User: The target is a DUF469 domain-containing protein from Pseudomonadota, possibly just one domain of it. The site lies mostly on strands and loops, with a helix contributing. My binder is an antibody Fv, numbered sequentially along each chain.

Target: MAKNRSRRLRKKMHIDEFQELGFSVAWRFPEGTSEEQVDKTVDDFINDVIEPNKLAFDGSGYLAWEGLICMQEIGKCTEEHQAIVRKWLEEHKLEEVRTSELFDVWWD

Starting design: VH: QVQLVQSGAEVKKPGASVKVSCKASGYNLFRYSIHWVRQAPGQGLEWMGYIAPGLELIKYNEKFKGKATMTSDTSASTAYMELSSLRSDDTAVYYCARDKSPVHPLDYWGQGTTVTVSS VL: DIVMTQSPSTLSASVGDRVTITCKASQSVWSVLAWYQQKPGKAPKLLISDASTLQSGVPSRFSGSGSGTEFTLTISSLQPDDFATYFCQQYLLEPYTFGQGTKLEIK

How are the designs judged?

Advisor: Every structure here is predicted, and every outcome is computed from those structures rather than measured. Each design is built on and compared with the baseline, meaning the best design so far.

User: What does heavy K59→Y do?

Advisor: It gives a large predicted loss. Heavy K59, in CDR-H2, forms a salt bridge with target E96, despite lying near the positive target R28. Tyrosine cannot supply that charge, which may explain the loss, though the design has no reliable pose to inspect. The start remains the baseline.

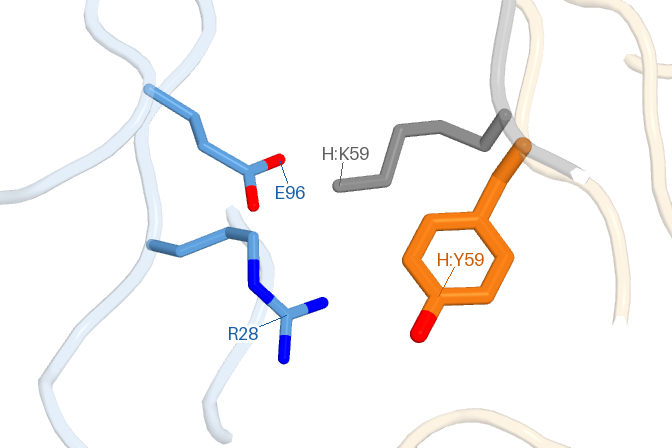
Heavy K59→Y is shown with the old side chain in gray, the new one in orange, and target R28 and E96 in blue. The close-ups each come from a single predicted structure, whose polar contacts are dashed; some don't hold up in repeat predictions, and the text doesn't count them.

User: How about heavy L55→Y + light D50→M?

Advisor: This pair comes out far behind in the prediction. Heavy L55 in CDR-H2 nestles against target S24, V25, A26, E66 and T99, while light D50 in CDR-L2 hydrogen-bonds to target Y62. Tyrosine may be too bulky, and methionine gives up the bonding carboxylate, but the placement is uncertain and the effects cannot be separated.

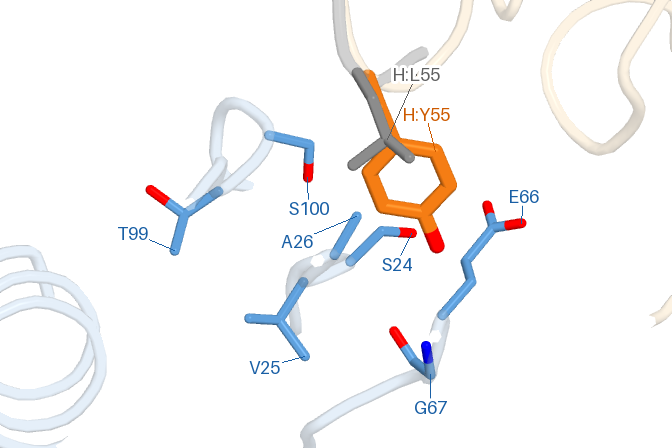
Heavy L55→Y is laid onto the baseline pose, near target S24, V25, A26, E66 and T99.

User: And heavy V103→L + light V32→D?

Advisor: The design underperforms in silico and is dropped. Heavy V103 in CDR-H3 touches target G61, Y62 and A64, and light V32 in CDR-L1 meets the same tyrosine. A longer side chain might crowd this patch, or a charge might be costly to bury there. Without a dependable pose, both remain guesses.

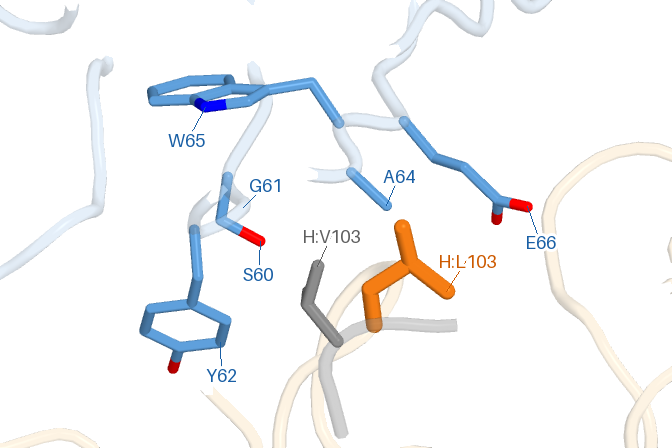
Heavy V103→L appears beside target S60, G61, Y62 and A64.

User: What happens with heavy A52→N + heavy L57→I?

Advisor: The modelled interface improves greatly, and both CDR-H2 changes enter the baseline. Heavy A52 has no consistent target contact, whereas asparagine hydrogen-bonds to target E66, an amide suiting a carboxylate. Heavy L57 only grazes target R98, but isoleucine rests against it. The backbone of heavy L55 also gains a hydrogen bond to that arginine. The credit belongs to the pair.

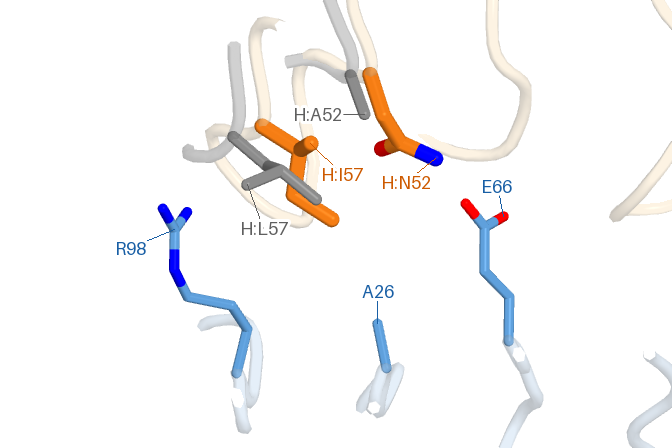
Heavy A52→N + heavy L57→I are drawn with target A26, E66 and R98.

User: How does heavy L55→T + light Y91→R fare?

Advisor: It is predicted to destabilize the complex, so the baseline stands. The smaller threonine still reaches target S24, A26 and R98, but loses target V25, E66 and T99 and the backbone hydrogen bond. In CDR-L3, light Y91 lies against target Y62, while arginine finds no lasting partner. New contacts elsewhere, including a hydrogen bond from heavy S33 to target E66, apparently do not compensate.

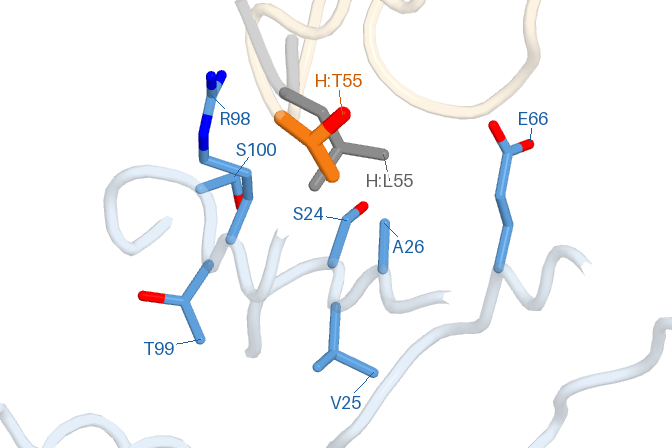
Heavy L55→T is shown among target S24, V25, A26, E66, R98 and T99.

User: What about light S31→R?

Advisor: The prediction is essentially unchanged, and serine stays. Neither side chain at this CDR-L1 position holds a target contact. Heavy N28 loses its contact with target W107, with no evident overall cost.

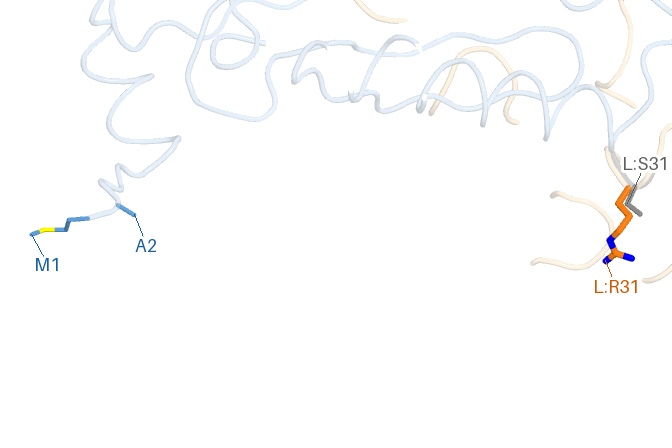
Light S31→R appears with target M1 and A2.

User: And light W30→K?

Advisor: That is a predicted loss and is not kept. The broad ring of light W30, in CDR-L1, covers target S34, E35, Y62 and L63. Lysine forms a salt bridge with target E35 and still touches target Y62, but covers less. Light V32 and D50 both lose hold of that tyrosine, and heavy Y50 loses its hydrogen bond to target R28. Here, the new charge pair seems not to repay those losses.

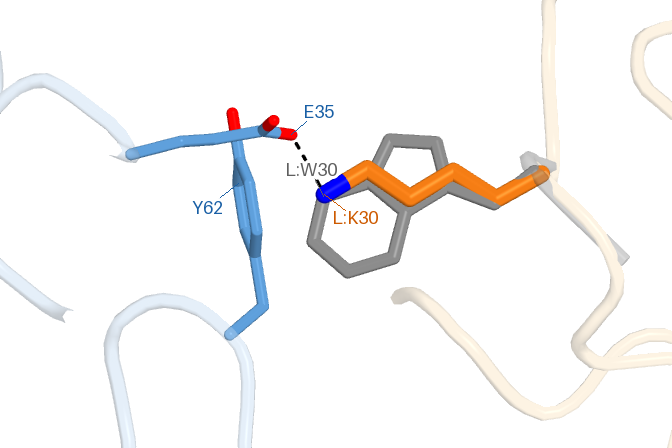
Light W30→K is shown by target E35 and Y62, with the old binder laid onto the new pose.

User: What does heavy N52→S do?

Advisor: It comes out behind in the prediction, so asparagine stays. The hydrogen bond to target E66 gives way to a glancing contact, and heavy N28 slips off target W107. Serine is polar too but probably too short, suggesting that reach matters here.

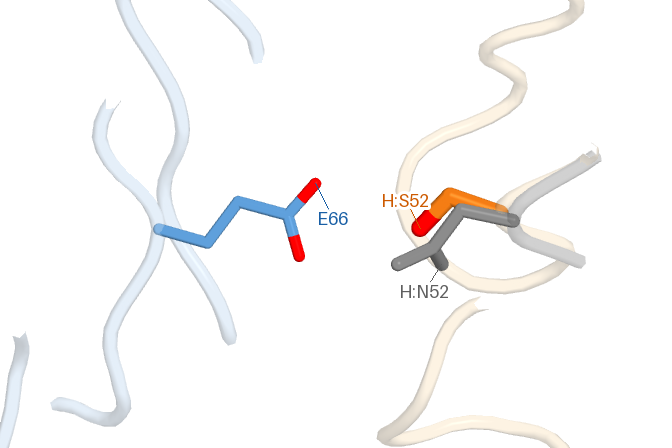
Heavy N52→S is drawn next to target E66.

User: How about light D50→V + light L92→W?

Advisor: The modelled interface deteriorates sharply, and neither change is kept. Valine cannot reproduce the hydrogen bond from light D50 to target Y62, and tryptophan may overfill the space where light L92, in CDR-L3, meets target L63. No trustworthy pose emerges to check either idea.

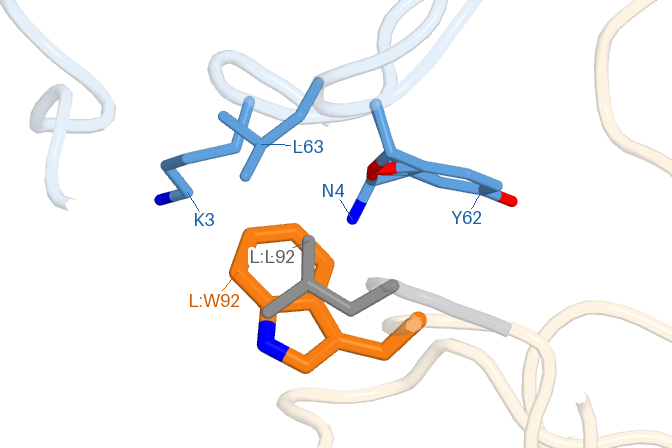
Light L92→W appears with target K3, N4, Y62 and L63.

User: And heavy Y50→Q + heavy L55→Q?

Advisor: This design underperforms by a wide margin in silico, leaving the baseline intact. In CDR-H2, heavy Y50 hydrogen-bonds to target R28, and heavy L55 lies across the target's strands. Glutamine may lack the tyrosine's reach and be too polar to replace the leucine, but the antibody cannot be placed reliably.

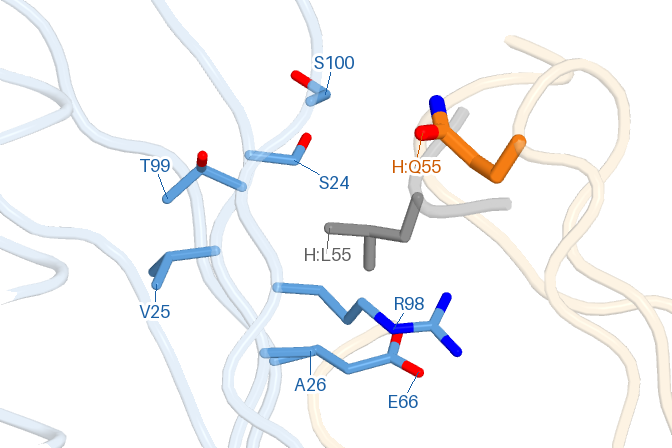
Heavy L55→Q is laid onto the baseline pose, beside target S24, V25, A26, E66 and R98.

User: What happens with heavy N28→R?

Advisor: It is predicted to stabilize the complex and joins the baseline. Like the asparagine, this CDR-H1 arginine rests on target W107, but it adds a hydrogen bond to the backbone of target D104. Its length plausibly lets it pack and donate a bond at once.

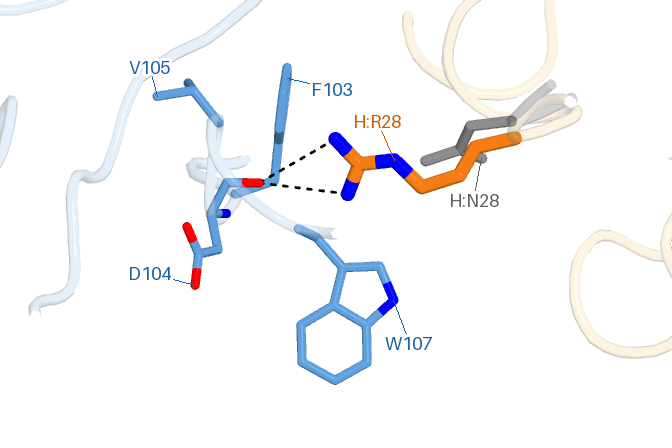
Heavy N28→R is shown with target F103, D104, V105 and W107.

User: What about heavy L29→F?

Advisor: The result is a predicted loss, so leucine remains. Neither residue at this CDR-H1 position engages the target consistently, so the contacts offer no explanation. The larger ring might disturb the loop's own packing.

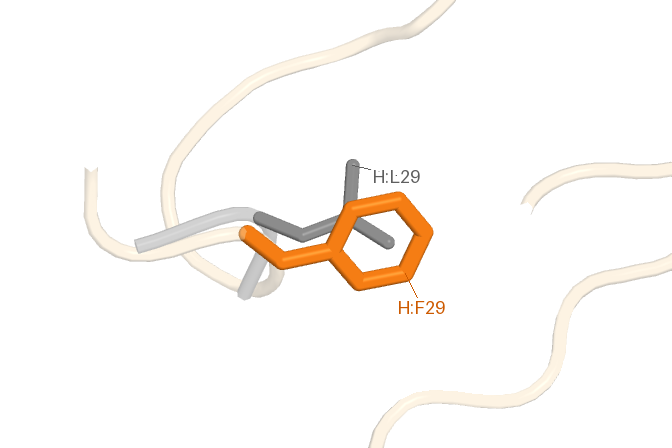
Heavy L29→F is shown with no target residue near enough to draw.

User: And heavy L29→F + light W30→R?

Advisor: Together they come out far behind in the prediction and are set aside. Heavy F29 again has no stable target contact. Light R30 touches target E35 and forms a salt bridge with it, but gives up the tryptophan's contacts with target S34, Y62 and L63. Heavy Y50 also loses its bond to target R28. Since the drop exceeds that of heavy L29→F alone, the arginine appears costly in this setting.

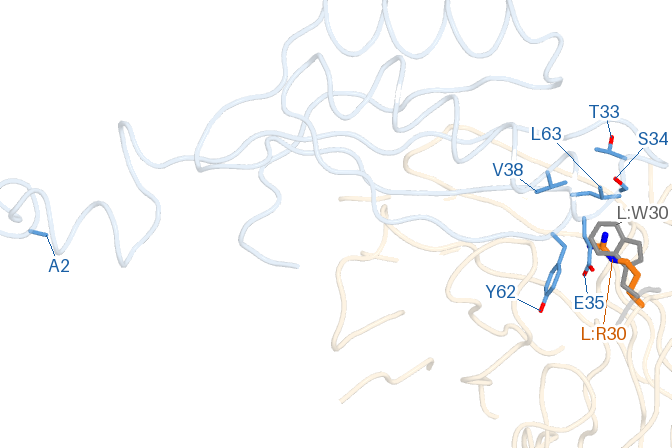
Light W30→R is drawn near target S34, E35, Y62 and L63.

User: How does heavy D99→N + light W30→R fare?

Advisor: It outperforms the baseline in silico and replaces it. Light R30 forms the salt bridge with target E35 while staying against target Y62, although light V32, D50 and Y91 lose that tyrosine. Heavy position 99, in CDR-H3, has no persistent target contact before or after. Nearby, however, heavy P102 gains a backbone hydrogen bond to target S60 and contact with target A64, and heavy K59 now leans on target R28.

Removing the aspartate's charge may let CDR-H3 settle differently, but neither change is tested alone. A positive residue at light 30 seems to depend on its company.

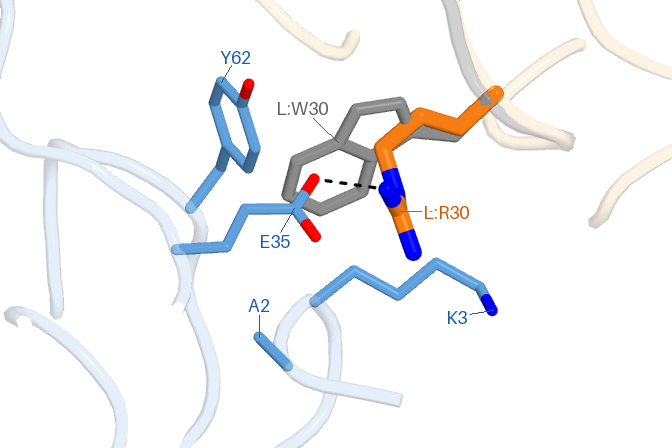
Light W30→R appears by target E35 and Y62, with the old binder laid onto the new pose.

User: What does heavy L55→H do?

Advisor: It brings a large predicted loss, and leucine is retained. Histidine keeps most of the leucine's neighbors and adds a hydrogen bond to target S24, but loses target T99 and the backbone bond to target R98. A flat, polar ring probably fits this spot less well than a branched hydrocarbon.

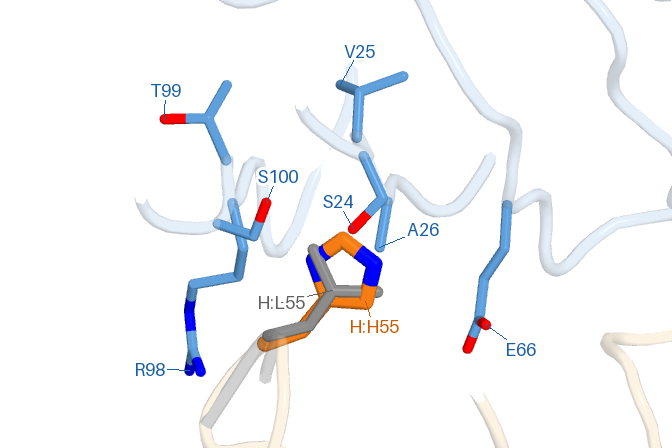
Heavy L55→H is shown among target S24, V25, A26, E66, R98 and T99.

User: Which design ranks highest overall?

Advisor: The one carrying heavy N28→R + heavy A52→N + heavy L57→I + heavy D99→N + light W30→R. It comes out far ahead of the start in the prediction, with a confidently modelled interface.

Final design: VH: QVQLVQSGAEVKKPGASVKVSCKASGYRLFRYSIHWVRQAPGQGLEWMGYINPGLEIIKYNEKFKGKATMTSDTSASTAYMELSSLRSDDTAVYYCARNKSPVHPLDYWGQGTTVTVSS VL: DIVMTQSPSTLSASVGDRVTITCKASQSVRSVLAWYQQKPGKAPKLLISDASTLQSGVPSRFSGSGSGTEFTLTISSLQPDDFATYFCQQYLLEPYTFGQGTKLEIK

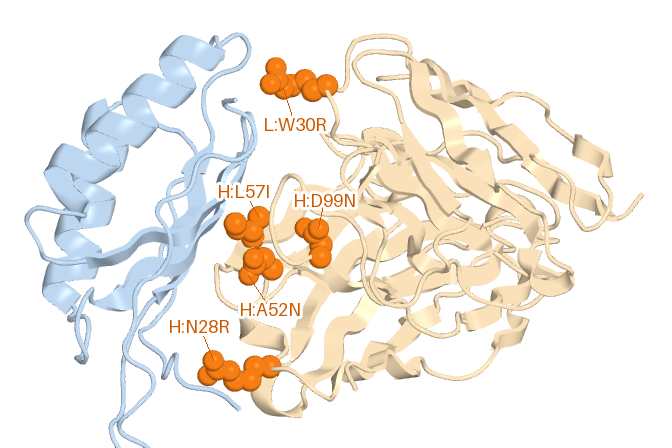
The whole final complex shows the target in pale blue, the binder in pale orange, and side chains differing from the start as orange spheres.

User: What does this target want from a binder?

Advisor: The predictions favor a hydrophobic anchor surrounded by polar partners, largely from CDR-H2. Heavy L55 is that anchor on the target's strands. Designs with tyrosine, threonine, glutamine or histidine there all fall behind, though only histidine is tested alone. Around it, the favored residues are heavy N52, an amide long enough to reach target E66, heavy I57 against target R98, and heavy Y50 bonding to target R28. Opposite charges pair heavy K59 with target E96 and light E94 with target R28.

Near the target's C-terminus, the models favor a long hydrogen-bond donor, heavy R28, at target D104 and W107, while heavy F30 and R31 cover target F103. Heavy S101, P102 and V103 gather around target S60, and light L92 and L93 give target Y62 a nonpolar surface. Light R30 pairs with target E35, but comes out ahead only alongside heavy N99.

The predictions argue against replacing heavy L55, shortening heavy N52, or putting tyrosine at heavy 59 or phenylalanine at heavy 29. Paired changes also suggest caution with extra bulk or a negative charge near target Y62. A new salt bridge or hydrogen bond needs weighing against the packing and bonds it displaces.